Side-chain changes in an antibody Fv directed at a Coccomyxa rhodanese domain-containing protein

The antibody covered a surface of helices and loops on a rhodanese domain-containing protein from Coccomyxa, where acidic, basic and nonpolar side chains lie close together. Every structure and every effect on binding described here was computed by a predictive model rather than measured.

Target sequence: MPIGFIEGKELAALLRGPEKASTCVLDVRDADFAGGHIPGVLNIWSDEFAGDDSVDSIIKQHAFTQYKMIVVTCFMSQQRGPSCARRVDSRLEMLNDPGRPAVKVLYGGMRKFKQDYAGQPDLLEDC

Starting Fv, numbered sequentially along each chain: VH: EVQLVESGGGLVKPGGSLKLSCTASGFTFSKYDMSWVRQTPEKRLEWVAFISRPGKLKYYPDTVKGRFTISRDNAENTLYLQMSSLKSEDTAIYYCARVDDDGLAYWGLGTTLTVSS VL: DIQMTQSPSSLSASLGGRVTITCKASQDIYRQVAWYQHKPGKGPRLLIHYSDELQPGIPSRFSGSGSGRDYSFSISNLEPEDVATYYCLQALFGYSFGAGTKLELK

In silico complex, binder last:
Amino acid sequence: MPIGFIEGKELAALLRGPEKASTCVLDVRDADFAGGHIPGVLNIWSDEFAGDDSVDSIIKQHAFTQYKMIVVTCFMSQQRGPSCARRVDSRLEMLNDPGRPAVKVLYGGMRKFKQDYAGQPDLLEDC
Amino acid sequence: EVQLVESGGGLVKPGGSLKLSCTASGFTFSKYDMSWVRQTPEKRLEWVAFISRPGKLKYYPDTVKGRFTISRDNAENTLYLQMSSLKSEDTAIYYCARVDDDGLAYWGLGTTLTVSS
Amino acid sequence: DIQMTQSPSSLSASLGGRVTITCKASQDIYRQVAWYQHKPGKGPRLLIHYSDELQPGIPSRFSGSGSGRDYSFSISNLEPEDVATYYCLQALFGYSFGAGTKLELK
Repeated sequence: MPIGFIEGKELAALLRGPEKASTCVLDVRDADFAGGHIPGVLNIWSDEFAGDDSVDSIIKQHAFTQYKMIVVTCFMSQQRGPSCARRVDSRLEMLNDPGRPAVKVLYGGMRKFKQDYAGQPDLLEDC
Repeated sequence: EVQLVESGGGLVKPGGSLKLSCTASGFTFSKYDMSWVRQTPEKRLEWVAFISRPGKLKYYPDTVKGRFTISRDNAENTLYLQMSSLKSEDTAIYYCARVDDDGLAYWGLGTTLTVSS
Repeated sequence: DIQMTQSPSSLSASLGGRVTITCKASQDIYRQVAWYQHKPGKGPRLLIHYSDELQPGIPSRFSGSGSGRDYSFSISNLEPEDVATYYCLQALFGYSFGAGTKLELK
């Protein structure tokens, strides 16, 4: 199944509205996490998603099933973000949970999000 | 200056194995994801492996999955491709490529693998 | 795997002219397309990434466009050094190259 994308402005609206608490932002960057991130983001390096057992542990440890949406990002949303999103989505499907979260990738990654929301500390911190 | 130098190519019989190496210099190797790409005799470019900079996350196309293993040694600035169960269609020039945010921006000159009876 | 269908396979054009090469992806790839120039004896050279963003040092006569599944690459004001094979690449999941377009001058 293809993983869907979410536009930065749609994510910004979720984070500024009533759906904030039901939206998980998963940033899979590693050393390139520096230079700005979404406040409250969950940063887990993409390498931690290499095995099914590791993905299952992450889902359980961070209670992914309690969210309506998991938004996965990396720098450009090439490779790391889409691959981690697909792995998370696949393991969530295996749990057979009818209320499971939607898994989306941030269109344009953190590169675009940082450009679009520079100077807005409710959406971008540690610049 | 970014340099990528592949080695280890040669002539192998079908069903055989071979390990390619790529030595990197001119940049901090451990800060970049890496890939192997091959050019077939028909001049097609085919991606064959990806490895994350820490080295745990690895991807392969279906054509080589289960036969090829990518790995890296960040202390030695070296990327590897272990190939097994080789087929004649694996005959190609194999390139080491650095993965930048802009794509596969830096490539080596390649090493040739020929799989022939 | 995501397939990239590139056309045409070869192209002949005059100096100073314009050519356009297309690639169609087997699914949406969200502008995760790059274009490469490949000349014998060298590794491929990255020209354009993210559908339409030129690499530093690449002349503006090279351009890209497209979204969804449909992407285009154009060269205007053709020069002799543009004789090469050109490839599209999807970079969303793994990498998939188009079959290539061999450009020749008349």

At the outset, heavy CDR-H2 lay against target D30 and the stretch around D47, and CDR-H3 against F75 and M76. The light chain covered F5, Y107, R111 and the segment from M76 to R86. Below, binder residues are marked heavy or light, and unmarked residues belong to the target.

(1) The first mutant combined heavy P54A + light L92G + light F93V. Heavy P54 had rested on W45 and D47. In CDR-L3, light L92 had touched F5 and P82 and bonded to Q79 backbone to backbone, while light F93 had covered P82, S83 and R86. The mutant ranked far lower than the starting design and was discarded. It could not be placed reliably on the target. Each change removed nonpolar bulk, a plausible cause, but their effects could not be separated.

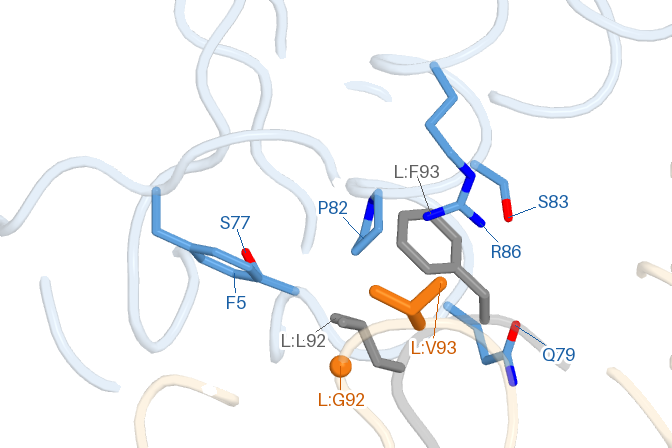
Light L92G + F93V near target F5, Q79, P82 and R86, with old side chains gray, new ones orange and target residues blue. The close-ups each come from a single predicted structure, whose polar contacts are dashed; the discussion ignores those that don't recur across predictions.

(2) Light F93I alone replaced the ring lying on P82, S83 and R86 with a branched aliphatic group. It was predicted to stabilize the complex and was carried forward. Isoleucine still touched P82 and R86, though not S83, and heavy L57 lost its backbone hydrogen bond to D47. These losses did not explain the gain, although a compact side chain may fit this helix better.

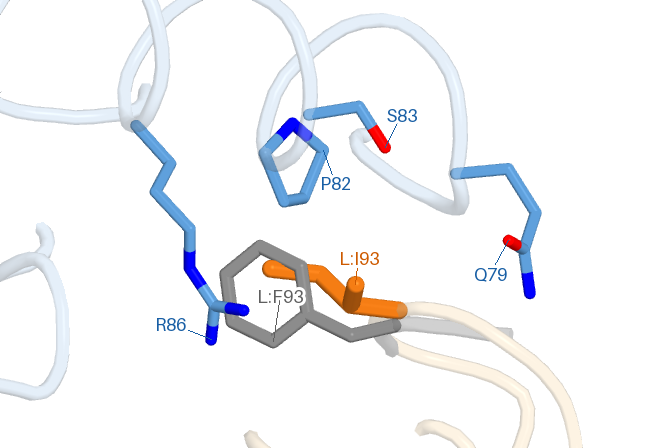
Light F93I beside target P82, S83 and R86.

(3) Light A91V enlarged a CDR-L3 residue that touched Q78 and hydrogen-bonded to Q79 through its backbone. The mutant ranked about level with the best design so far and was not kept. Both contacts persisted, and heavy D101 gained a backbone hydrogen bond to Q78. The extra methyl groups apparently fitted without contributing much.

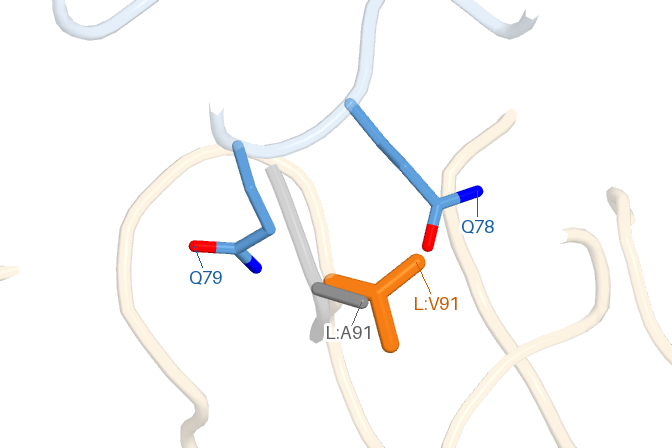
Light A91V beside target Q78 and Q79.

(4) Light Q32A shortened a CDR-L1 glutamine that lay against Q78 and hydrogen-bonded to it and to the backbone of M76 and S77. The mutant was predicted to bind more tightly and became the best design so far. Alanine still touched Q78, but the hydrogen bonds were gone, as was the packing of light A91 on Q78. Those bonds may not have repaid the cost of immobilizing a polar side chain and stripping its water.

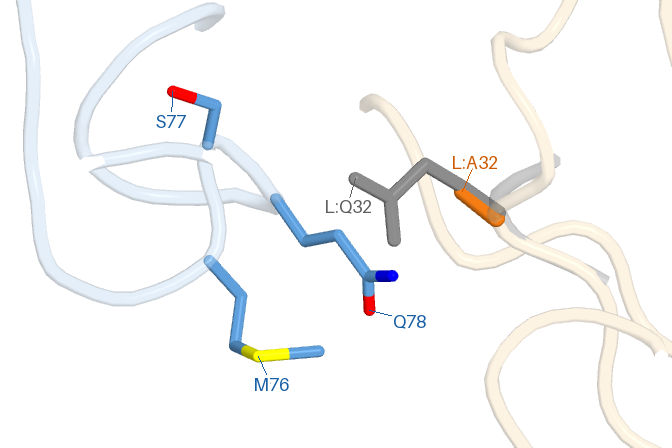
Light Q32A beside target M76, S77 and Q78.

(5) Heavy S52G + heavy L57M + light G94A altered a serine hydrogen-bonded to D47, a leucine resting on S46, D47 and A50, and a glycine whose backbone bonded to Q79. The combination was inferior by the score and was dropped. Heavy G52 scarcely reached D47, heavy M57 touched D47, F49 and A50 and bonded to D47 through its backbone, and light A94 kept the Q79 bond. Losing the serine hydroxyl may have mattered, but that change was not tested alone.

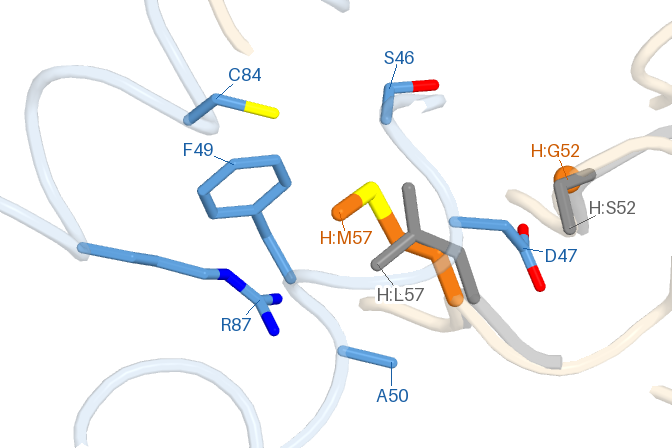
Heavy S52G + L57M near target S46, D47, F49 and A50.

(6) Heavy P54G + heavy G55Y + light A91T came next. Heavy P54 had packed against D47, heavy G55 had only grazed it, and light A91 had made its backbone bond to Q79. The mutant ranked higher, and all three changes were retained. Light T91 added a hydrogen bond to Q78 while keeping that to Q79. Both new heavy residues made only marginal contact with D47, heavy K56 lost its backbone bond to D47, and heavy Y59 no longer packed on S83. The threonine hydroxyl suited a glutamine partner, but reshaping of CDR-H2 could equally have produced the gain.

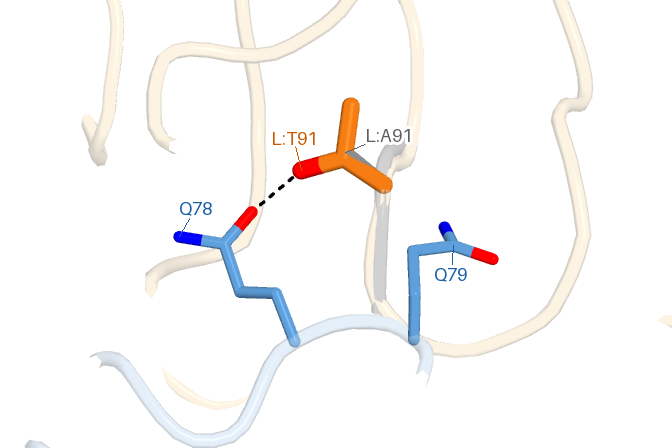
Light A91T beside target Q78 and Q79.

(7) Light Y30I removed a CDR-L1 ring that lay against F5 and Y107. The change was predicted to be harmful, so tyrosine stayed. Isoleucine reached both residues, but light Q27 lost contact with P2. A flat ring probably matched this aromatic patch better than a branched chain.

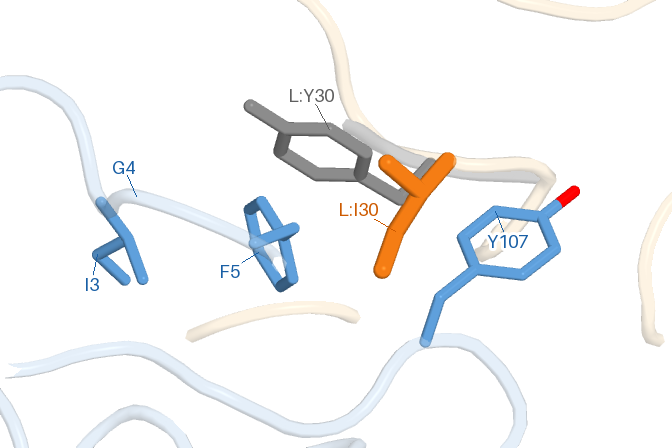
Light Y30I near target F5 and Y107.

(8) Heavy Y55L replaced a tyrosine that only brushed D47. It was predicted to be harmless but no better, and was not adopted. Heavy L55 and K56 both gained backbone hydrogen bonds to D47, which suggested that neither these bonds nor the ring counted for much.

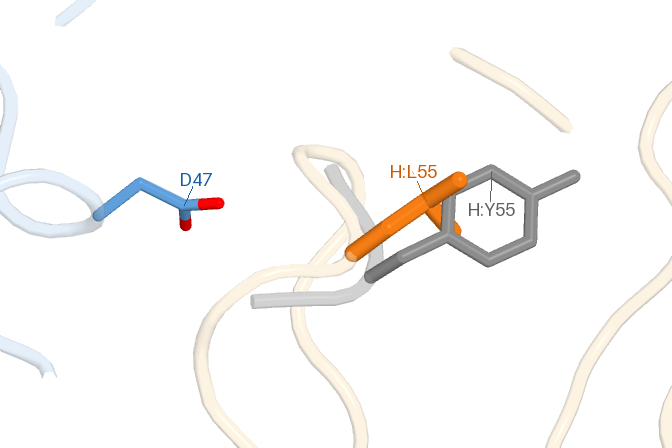
Heavy Y55L near target D47.

(9) Light Y30W put a larger ring in place of the tyrosine on F5 and Y107. The ranking hardly moved, and tyrosine was again retained. Tryptophan kept both contacts, and light R31 now touched Y107. Taken with the isoleucine mutant, this implied that aromatic character mattered more than ring size.

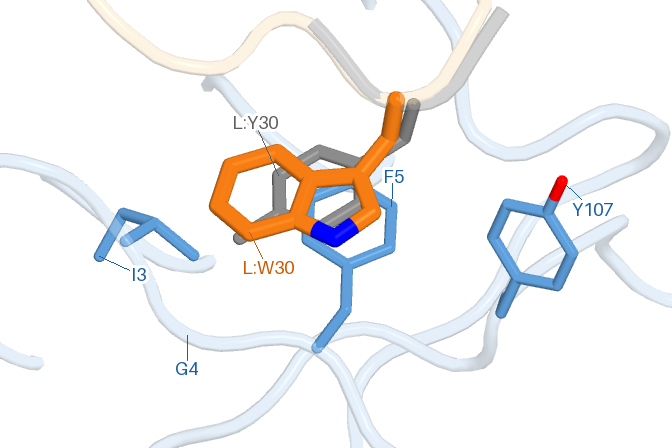
Light Y30W near target F5 and Y107.

(10) Heavy D101I + light L92F + light Y95H altered both third CDRs. Heavy D101, close to the like-charged D32, had touched F75 and formed a salt bridge with R80. Light L92 had contacted F5, P82 and the Q79 backbone, and light Y95 had leaned on Q79. The changes were predicted to destabilize the complex severely and were rejected. No dependable binding geometry emerged. Loss of the salt bridge and crowding by phenylalanine were both possible causes.

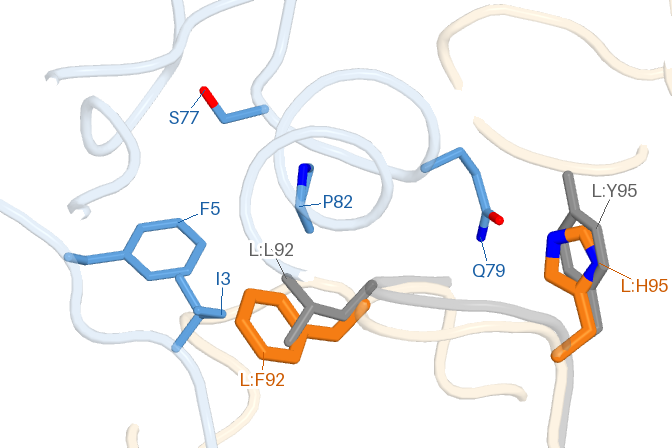
Light L92F + Y95H laid onto the earlier design's pose, near target F5, Q79 and P82.

(11) Heavy K56L removed the charge from a lysine that touched D47 and paired with E48. Predicted binding was essentially unchanged, and lysine stayed. Leucine kept the D47 contact without the salt bridge, perhaps because that ion pair was exposed to water and worth little.

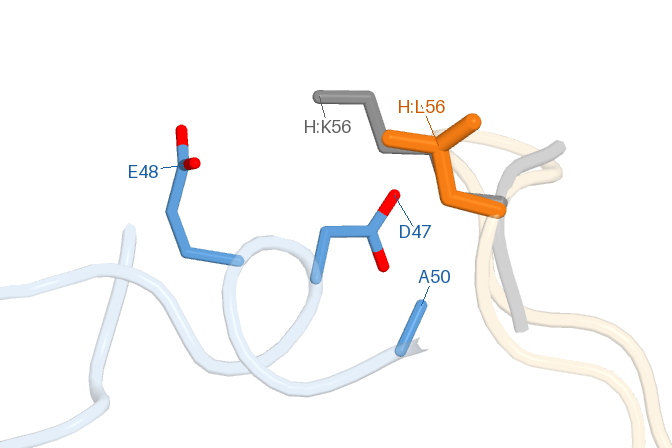
Heavy K56L beside target D47 and E48.

(12) Heavy Y59E put an acid in place of a CDR-H2 tyrosine resting on R87. The mutant was predicted to bind more weakly and was set aside. Glutamate formed salt bridges with R86 and R87 and a hydrogen bond to S83, but the antibody shifted. Heavy D33 now paired with R80 and heavy F50 touched Q79, whereas heavy L57 left D47 and A50, and heavy K56 traded its E48 bridge for a backbone bond to D47. The new charge pairs apparently did not make up for the disturbed packing.

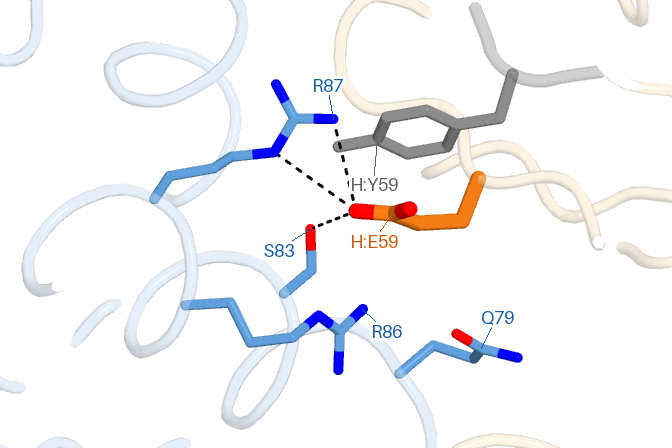
Heavy Y59E near target S83, R86 and R87.

(13) Heavy L57I moved the branch point of the side chain lying on S46, D47 and A50. It was neither superior nor inferior by the score, and leucine remained. Isoleucine touched D47 and A50 but not S46, so the S46 contact seemed dispensable.

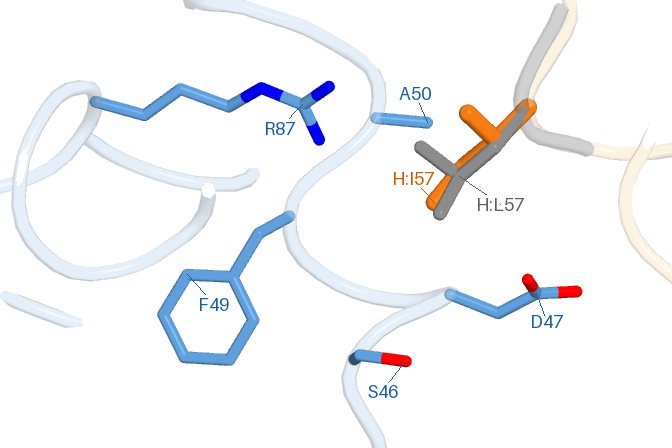
Heavy L57I near target S46, D47 and A50.

(14) In heavy R53K + light L92F + light I93Q, the arginine had paired with D30 while lying near the like-charged R80. The leucine had contacted F5, P82 and Q79, and the isoleucine P82 and R86. The mutant ranked far lower, with no reliable placement on the target, and was discarded. Light L92F had also appeared in mutant 10, which made it suspect, but the shorter lysine or a polar glutamine against P82 could also have been responsible.

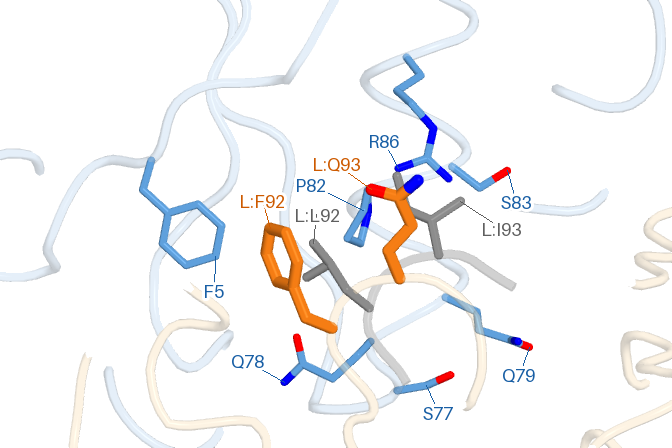
Light L92F + I93Q near target F5, Q79, P82 and R86.

(15) Heavy D101S neutralized the CDR-H3 aspartate that touched F75, sat near D32 and paired with R80. The mutant was predicted to bind much more weakly, and aspartate was kept. Serine still touched F75 and gained a backbone bond to Q78, while heavy K56 and Y59 regained contacts with D47 and S83, respectively. The R80 salt bridge, however, was gone. It probably outweighed any repulsion from D32, a reading consistent with mutant 10.

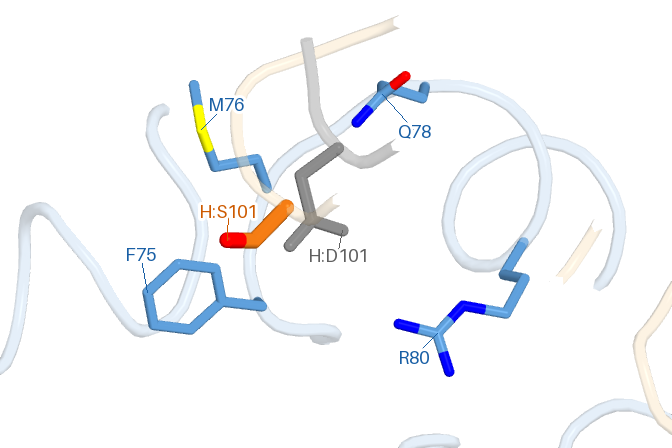
Heavy D101S near target F75, Q78 and R80.

(16) Light T91Q lengthened the residue that hydrogen-bonded to Q78 and, through its backbone, to Q79. The change was predicted to be neutral and was not kept. Both bonds survived, and light H49 came to touch M76. An amide apparently served Q78 as well as a hydroxyl did.

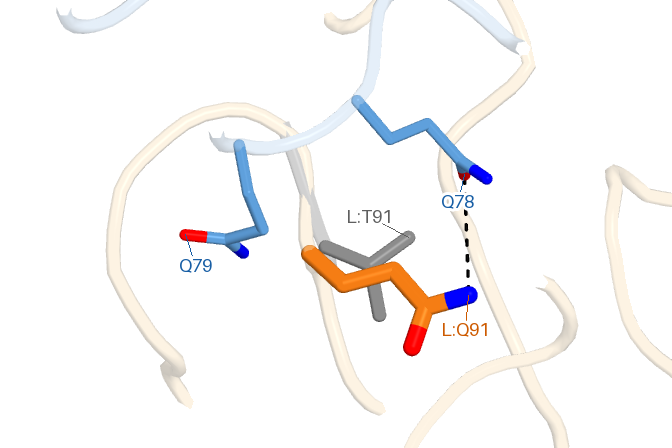
Light T91Q beside target Q78 and Q79.

The best design overall was mutant 6, which carried heavy P54G + G55Y and light Q32A + A91T + F93I. It ranked far higher than the starting design, and its interface was modelled with confidence.

Final Fv: VH: EVQLVESGGGLVKPGGSLKLSCTASGFTFSKYDMSWVRQTPEKRLEWVAFISRGYKLKYYPDTVKGRFTISRDNAENTLYLQMSSLKSEDTAIYYCARVDDDGLAYWGLGTTLTVSS VL: DIQMTQSPSSLSASLGGRVTITCKASQDIYRAVAWYQHKPGKGPRLLIHYSDELQPGIPSRFSGSGSGRDYSFSISNLEPEDVATYYCLQTLIGYSFGAGTKLELK

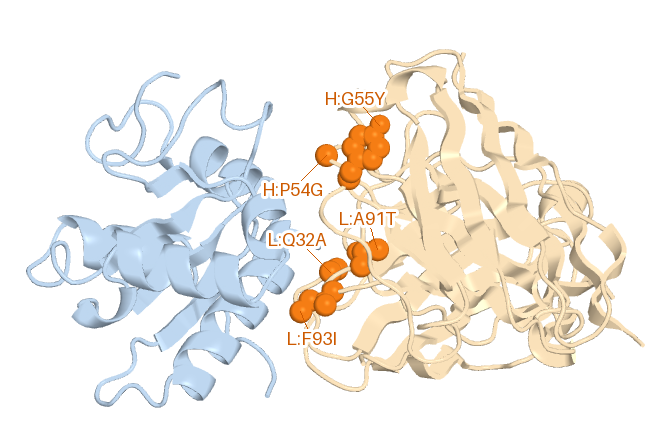
The final complex, with the target pale blue, the binder pale orange and side chains that differ from the start as orange spheres.

The predictions favored an acid at heavy 101 facing R80, an aromatic ring at light 30 against F5 and Y107, isoleucine over phenylalanine at light 93 against P82 and R86, and alanine over glutamine at light 32 beside Q78. CDR-L3 held Q79 through backbone bonds, and light 91 accepted varied side chains, with threonine or glutamine also bonding to Q78. Leucine or isoleucine suited heavy 57 against D47 and A50, while heavy 55 and 56 tolerated leucine. Heavy S52, heavy R53, light L92, light G94 and light Y95 were changed only in combinations that ranked lower, so keeping them was the cautious choice. The predictions argued against neutralizing heavy 101, removing the ring at light 30, or exchanging the tyrosine at heavy 59 for an acid, even though that acid made new salt bridges.